The target is the U-box domain of U-box domain-containing protein 12 from rice (Oryza sativa subsp. japonica). The site combines the target's helical residues Lys34, Trp35, Asp37 and Ser38 with loop residues including Ile10, Ser11, Glu13, His40, Pro44 and Gln47.

Target sequence: IIPDEFRCPISLELMQDPVIVSSGQTYERSCIQKWLDSGHKTCPKTQQPLSHTSLTPNFVLKSLISQWCEANGIE

Starting binder, a 126-residue nanobody: QVQLVETGGGLVQPGGSLRLSCTASGFTISRYAMNWVRQAPGKGLEWLSGIEAFFGGIYYADSVKGRFTISRDNAKNTLYLQMNSLQPDDTAVYFCAKDPRGLFDPKRRLKDIDYWGQGTQVTVSS

The predicted pose of the binder on its target:
């Protein structure tokens, strides 16, 4: 059972490259980038406008996901 | 260059019907898997239906199966969603979405969307 915090709110799949948007929510980079590249400037999960479109890697979450995957035998 | 424009949204009574259109430019709609996705107020994105390239398959989420019908008109480069028996919980912004591939993978639904339309509002209220 994959914790909801490890799933991208767009794809609903385990994140491999989690990035933070200006709303504080984390997404899979490729998913949120396609949303933004399509001209959307809102956070899909919260529906709040984003103050900027820069994406910041979430290294803490990436590390937690990696540890969870090792503990559960998932690559 | 790629553009998807949804139209046909509006206010409708419970039990009513609407037909959404999504006109594509910058690519040939029949060459790619195309999707309808909605977002209700305060909710996440919900995949509704997909249609594969050319003569490929058609798929629906259980929540809309039997009520919604996806189709496409290749001559007009337009994707459609016929929505029947609408209820208040169908109130949402409806997006069409392009997949970069021609086949639909039910495990990847929203994962590979490479372009999102801007959306059209559907409100079901008396």
């Amino acid at each position: 059972i994959i914790p909801d915090e490890f799933r991208c709110p767009i794809s609903l799949e385990l994140m491999q490259d989690p990035v933070i948007v200006s709303s504080g929510q984390t997404y899979e980079r490729s998913c949120i980038q396609k949303w933004l590249d399509s001209g959307h400037k809102t956070c899909p999960k919260t529906q709040q406008p984003l103050s900027h479109t820069s994406l910041t890697p979430n290294f803490v979450l990436k590390s937690l996901i990696s540890q969870w995957c090792e503990a559960n035998g998932i690559e | 260059q790629v553009q998807l424009v949804e139209t046909g949204g509006g206010l409708v009574q419970p039990g009513g019907s609407l037909r959404l259109s999504c006109t594509a430019s910058g690519f040939t709609i029949s060459r790619y898997a195309m999707n309808w996705v909605r977002q209700a107020p305060g909710k996440g994105l919900e995949w509704l239906s997909g249609i594969e390239a050319f003569f490929g398959g058609i798929y629906y989420a259980d929540s809309v199966k039997g009520r919604f019908t996806i189709s496409r008109d290749n001559a007009k480069n337009t994707l459609y969603l016929q929505m029947n028996s609408l209820q208040p919980d169908d109130t949402a912004v409806y997006f069409c979405a392009k997949d970069p591939r021609g086949l639909f993978d039910p495990k990847r639904r929203l994962k590979d969307i490479d372009y999102w339309g801007q959306g059209t509002q559907v409100t079901v209220s008396s």

Numbering is sequential along each chain, with no antibody scheme applied. All structures and binding effects here are computed, and only experiments could confirm them.

The starting binder relies heavily on its framework. Leu45, Phe95 and Trp116 lie against target Trp35, while nearby residues hydrogen-bond to target Ser38, His40, Pro44 and Gln47. In CDR3, Leu110 meets target Ile10, Lys111 meets target Ser11 and Glu13, Asp114 meets target Lys34, and Tyr115 meets target Ser38. Each variant is built from and compared with the reference, the best design so far.

## Variant 1

The Phe55Arg variant, modelled in complex with the target, appears to be a stronger binder. Neither the aromatic ring nor the charged arginine at this CDR2 position keeps in touch with the target, so contacts do not explain the gain. This design becomes the reference.

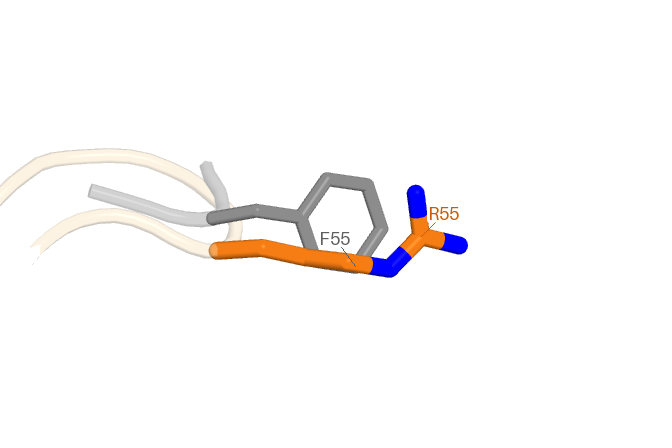
Phe55Arg, with the old side chain gray and the new one orange; target residues, blue in close-ups, are too distant to appear here. Each close-up shows one of several predicted models, with close polar atoms joined by dashes; the text goes by what most predictions agree on, which may be fewer bonds.

## Variant 2

Introducing Arg31Lys + Gly57Leu + Ile58Glu + Lys107Pro leaves predicted affinity about the same. The first three positions, in CDR1 and CDR2, lie outside the interface. Proline in CDR3 removes a glancing contact with target Glu13, while binder Lys111 gains a salt bridge to that glutamate. The reference stays.

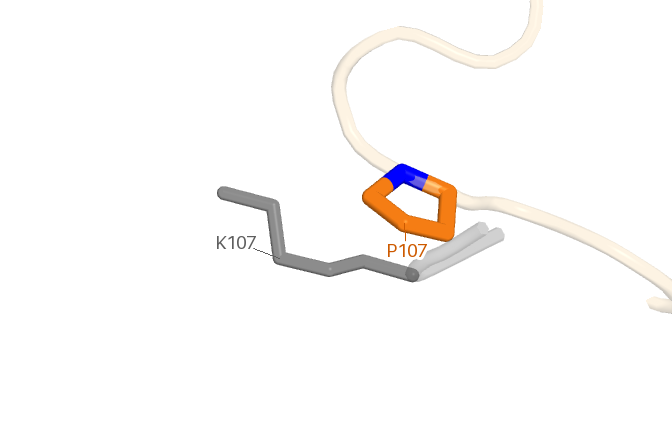
Lys107Pro, with no target residue near enough to show.

## Variant 3

With Leu110Val + Ile113Asp + Asp114Trp + Tyr115Thr, the complex is predicted to form far less readily. In the reference, these CDR3 residues touch target Ile10, Lys34 and Ser38; the variant has no reliable binding pose and is dropped. Charging a hydrophobic position or replacing an acid near target Lys34 with a bulky ring could be costly, but the four effects cannot be separated.

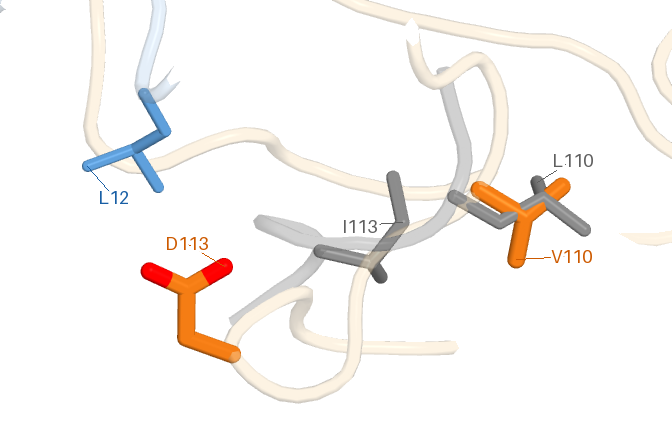
Leu110Val + Ile113Asp near target Leu12, with the old binder overlaid on the new pose.

## Variant 4

Carrying Arg55Phe + Lys107His + Arg108Ser + Ile113Met, the binder is expected to interact far more weakly than the reference. Beforehand, Lys107 only brushes target Glu13 and Ile113 only brushes target Lys34; afterwards, the binder cannot be placed confidently. Such light contacts hardly explain the loss, although undoing Phe55Arg may contribute. Nothing is kept.

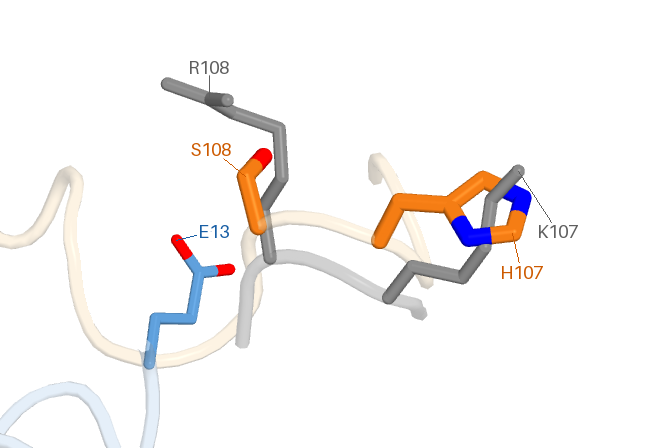
Lys107His + Arg108Ser with target Glu13.

## Variant 5

Ala53Gly + Gly57Asn + Lys111Arg is worth a look because it hardly moves predicted binding. The two CDR2 positions stay off the target. Where Lys111 rests against target Ser11, arginine forms a salt bridge with target Glu13, and packing against target Ser38 passes from binder Tyr115 to Trp116. A new charge pair need not bring a net gain, and the reference stands.

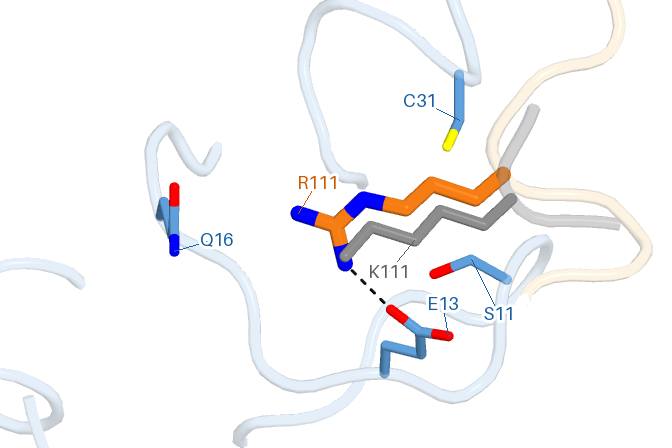
Lys111Arg among target Ser11, Glu13, Gln16 and Cys31.

## Variant 6

The sequence containing Arg55Phe + Lys111Arg + Ile113Met is predicted to bind far more loosely. No dependable pose remains in which to follow the former contacts with target Ser11 and Lys34, and the variant is discarded. Since variant 5 tolerates Arg111, suspicion falls on the other two substitutions, both shared with variant 4.

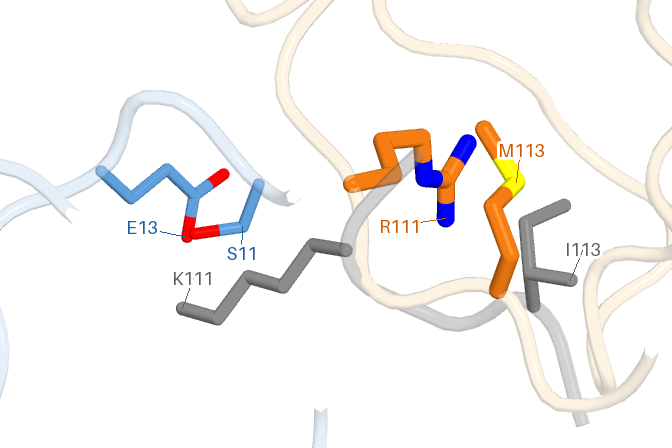
Lys111Arg + Ile113Met with target Ser11 and Glu13.

## Variant 7

Modelled with the target, the Ala53Gly + Gly57Asn + Arg101Gly + Lys107Arg variant seems much the same as a binder. The first three positions make no lasting contact, and Arg107 grazes target Glu13 as lysine does. Binder Lys111 gains a salt bridge to that glutamate and Trp116 settles against target Ser38, without apparent benefit. The reference is retained.

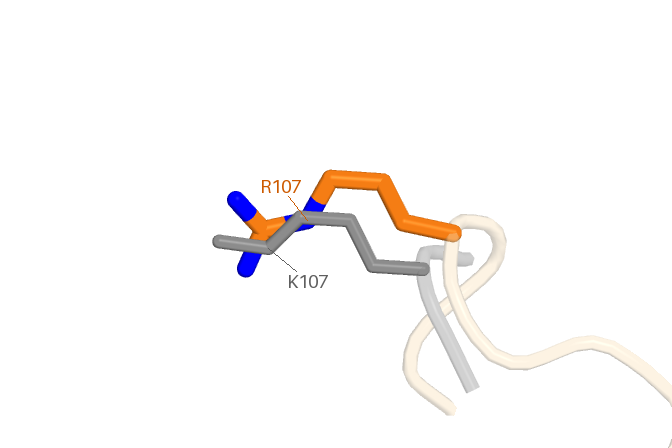
Lys107Arg, with no target residue close enough to draw.

## Variant 8

Introducing Leu110Ile + Lys111Arg + Asp114Trp + Tyr115Asn sharply lowers predicted affinity. The original residues meet target Ile10, Ser11, Lys34 and Ser38, respectively, whereas the variant's placement is uncertain. It is set aside. Asp114Trp recurs from variant 3, suggesting, without isolating the cause, that a small acid suits the positive target Lys34 better than a large aromatic.

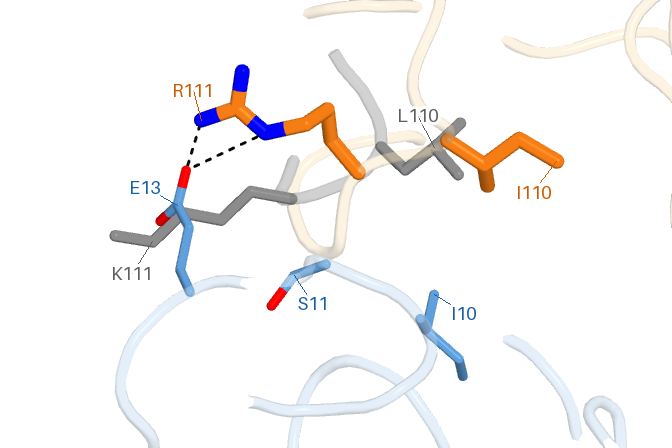
Leu110Ile + Lys111Arg with target Ile10, Ser11 and Glu13.

## Variant 9

With Tyr115His, the complex is expected to form less readily. Tyrosine at the end of CDR3 lies against target Ser38, which the smaller histidine scarcely reaches. Binder Leu45 also loses target Ile10. A new salt bridge from Lys111 to target Glu13 and packing of Trp116 against target Ser38 apparently do not compensate, so tyrosine stays.

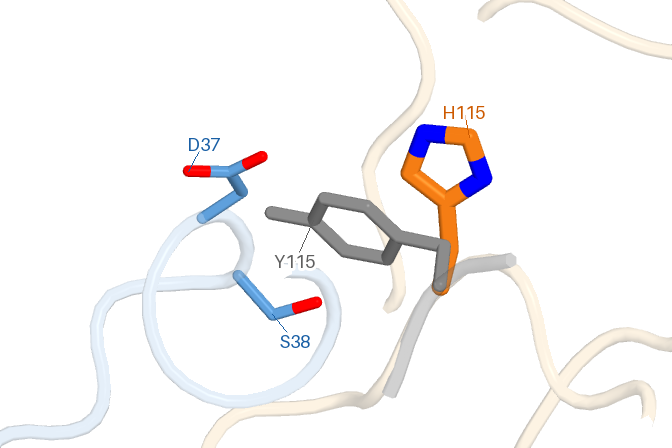
Tyr115His beside target Asp37 and Ser38.

## Variant 10

Carrying Tyr115Thr, the binder forms a modelled interaction that roughly matches that of the reference, which stays. Threonine also makes only faint contact with target Ser38, so reduced packing there cannot alone explain the histidine result. The shifts elsewhere in variant 9, or histidine's own chemistry, may matter more.

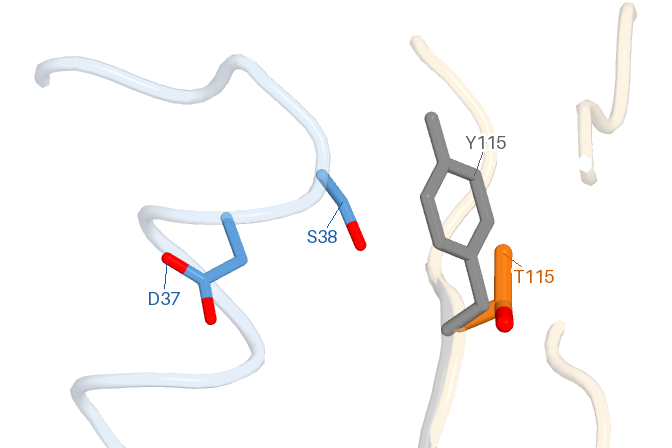
Tyr115Thr beside target Asp37 and Ser38.

## Variant 11

Arg55Phe + Pro100Ser + Ile113Phe deserves a look because it greatly impairs predicted binding. Of the original residues, only Ile113 reaches the target, lightly, at Lys34. The variant yields no trustworthy pose and is dropped. Once again, positions 55 and 113 change together, leaving their effects entangled.

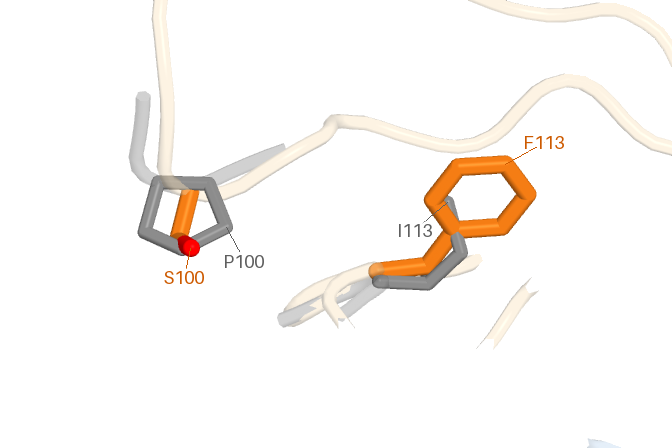
Pro100Ser + Ile113Phe, with no target residue within drawing range.

## Variant 12

The sequence containing Asp99Asn + Leu110Met + Lys111Arg is predicted to bind more tightly. Methionine, longer and more flexible than leucine, keeps target Ile10 and also reaches target Leu12. Arginine keeps target Ser11 and adds packing and a salt bridge with target Glu13. Position 99 remains outside the interface, and binder Leu45 loses target Trp35.

Fuller coverage of this hydrophobic and acidic target loop plausibly helps, though no single substitution can be credited. All three CDR3 changes enter the new reference.

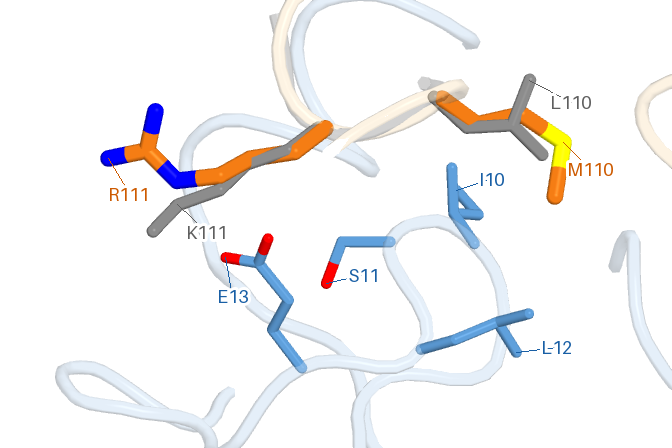
Leu110Met + Lys111Arg along target Ile10, Ser11, Leu12 and Glu13.

## Variant 13

The Pro100Ser + Pro106Val + Arg111Lys + Ile113Met variant, as modelled, appears to be a far weaker binder. It gives up the arginine paired with target Glu13, and no convincing pose emerges. Removing two prolines could loosen CDR3, and Ile113 is again replaced. The reference holds.

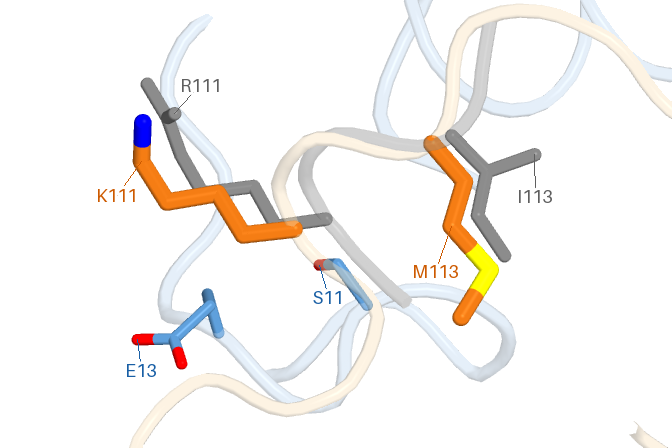
Arg111Lys + Ile113Met with target Ser11 and Glu13.

## Variant 14

Introducing Ile29Phe + Gly57Thr + Arg101Gly leaves computed affinity essentially unchanged. These positions, one in each CDR, have no persistent target contact before or after. Binder Leu45 regains target Trp35, but the substitutions are not carried forward.

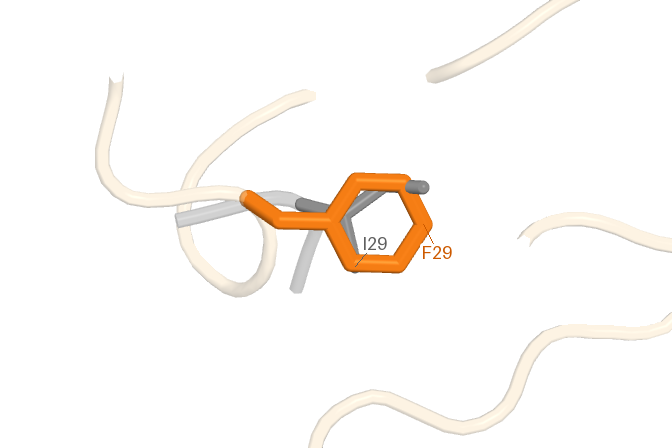
Ile29Phe, with no target residue near enough to show.

## Variant 15

With Gly57Thr alone, the complex is predicted to form about as readily. This CDR2 position stays clear of the target. Elsewhere, Arg111 trades its salt bridge with target Glu13 for a hydrogen bond to the backbone of target Leu14, Trp116 gains target Ile10, and Gly42 loses its hydrogen bond to target Gln47. These shifts may offset one another, and the reference stays.

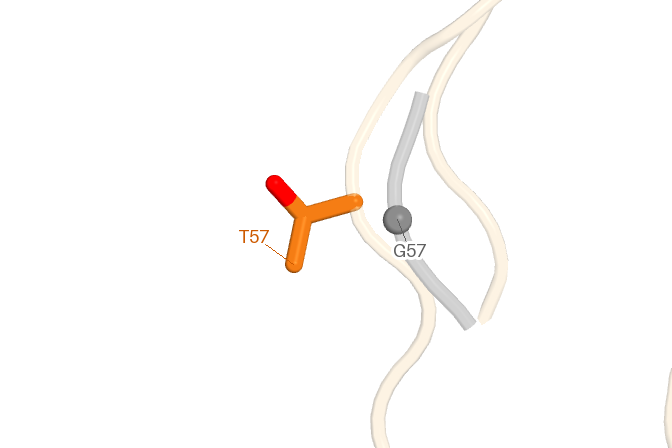
Gly57Thr, with the target too far away to draw.

## Variant 16

Carrying Ile113Gln, the binder forms a far weaker predicted interaction than the reference. Isoleucine only skims target Lys34, yet this single substitution leaves no credible pose. Its branched hydrophobic side chain may support the shape of CDR3 in a way polar glutamine cannot. A need for that particular shape would also fit the losses in variants with aspartate, methionine or phenylalanine here. Isoleucine is kept.

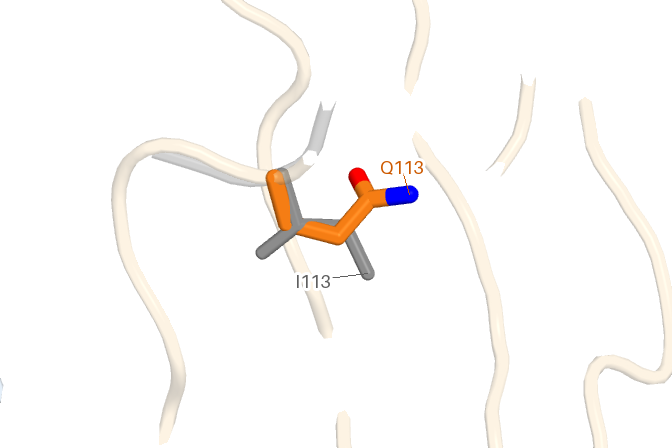
Ile113Gln, with no target residue close enough to appear.

## Variant 17

Ile29Phe + Arg101Glu + Met110Leu + Arg111Lys merits a look because it scarcely alters predicted binding. Positions 29 and 101 remain off the interface, while Leu110 retains only target Ile10 and Lys111 only target Ser11. Leu45 gains target Trp35, Trp116 gains target Ser38, and Gly42 loses its bond to target Gln47. The extra contacts of variant 12 thus seem dispensable in this setting. The reference is unchanged.

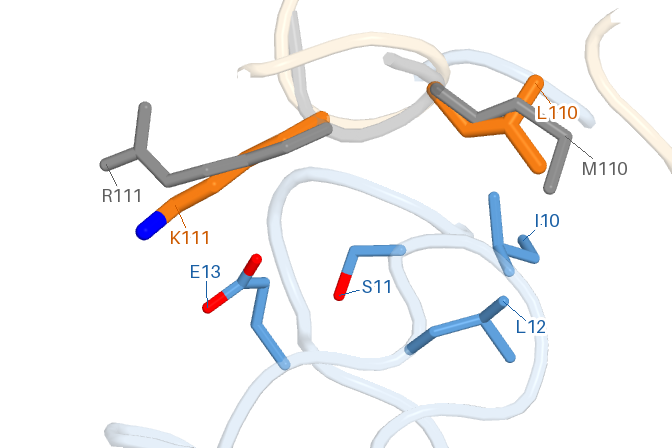
Met110Leu + Arg111Lys along target Ile10, Ser11, Leu12 and Glu13.

## Variant 18

The sequence containing Ile29Phe + Phe54Glu + Pro100Asp + Lys107Arg is predicted to bind more tightly. None of the new residues, spread across all three CDRs, touches the target consistently, and position 107 loses its faint contact with target Glu13. Binder Arg108 now lies against that glutamate, while Arg111 loses its salt bridge. Leu45 exchanges target Ile10 for target Trp35, and Met110 releases target Leu12. These mixed changes do not clearly explain the gain. All four substitutions are kept.

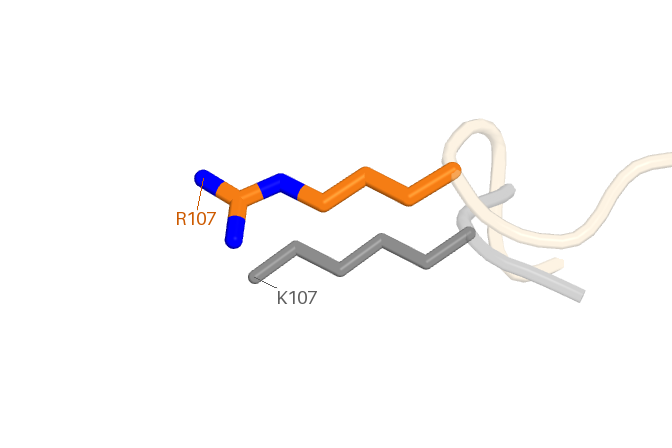
Lys107Arg, with no target residue within drawing range.

## What this target wants

Variant 18 is the best design overall, with predicted binding far better than at the start and an interface modelled with moderate confidence. It carries Ile29Phe + Phe54Glu + Phe55Arg + Asp99Asn + Pro100Asp + Lys107Arg + Leu110Met + Lys111Arg.

Final sequence: QVQLVETGGGLVQPGGSLRLSCTASGFTFSRYAMNWVRQAPGKGLEWLSGIEAERGGIYYADSVKGRFTISRDNAKNTLYLQMNSLQPDDTAVYFCAKNDRGLFDPRRRMRDIDYWGQGTQVTVSS

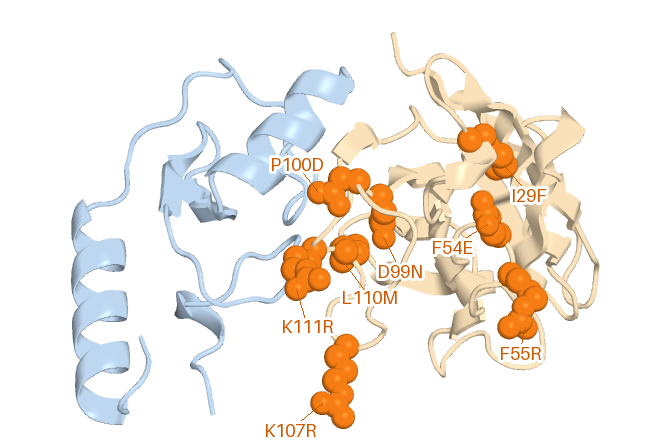
The whole final complex, with the target pale blue, the binder pale orange and side chains that differ from the start as orange spheres.

The predictions favor a binder that presents its framework and the end of CDR3. Hydrophobic Leu45, Phe95 and Trp116 gather around target Trp35. Binder Gln39, Ala40 and Lys43 hydrogen-bond to target Pro44 or Gln47, and binder residues 116 to 118 to target Ser38 or His40. These positions are never substituted, so their importance is inferred from contacts alone.

In CDR3, the predictions favor leucine or methionine at 110 against target Ile10, and lysine or arginine at 111 near target Ser11 and Glu13. They also favor keeping Ile113 and, less certainly, acidic Asp114 beside target Lys34. Position 115 accepts tyrosine or threonine. Arg55 and the substitutions of variant 18 are worth retaining despite their lack of direct contacts.

The changes to avoid are histidine at 115, probably tryptophan at 114, and above all the replacement of Ile113, which accompanies a large predicted loss every time it is tried.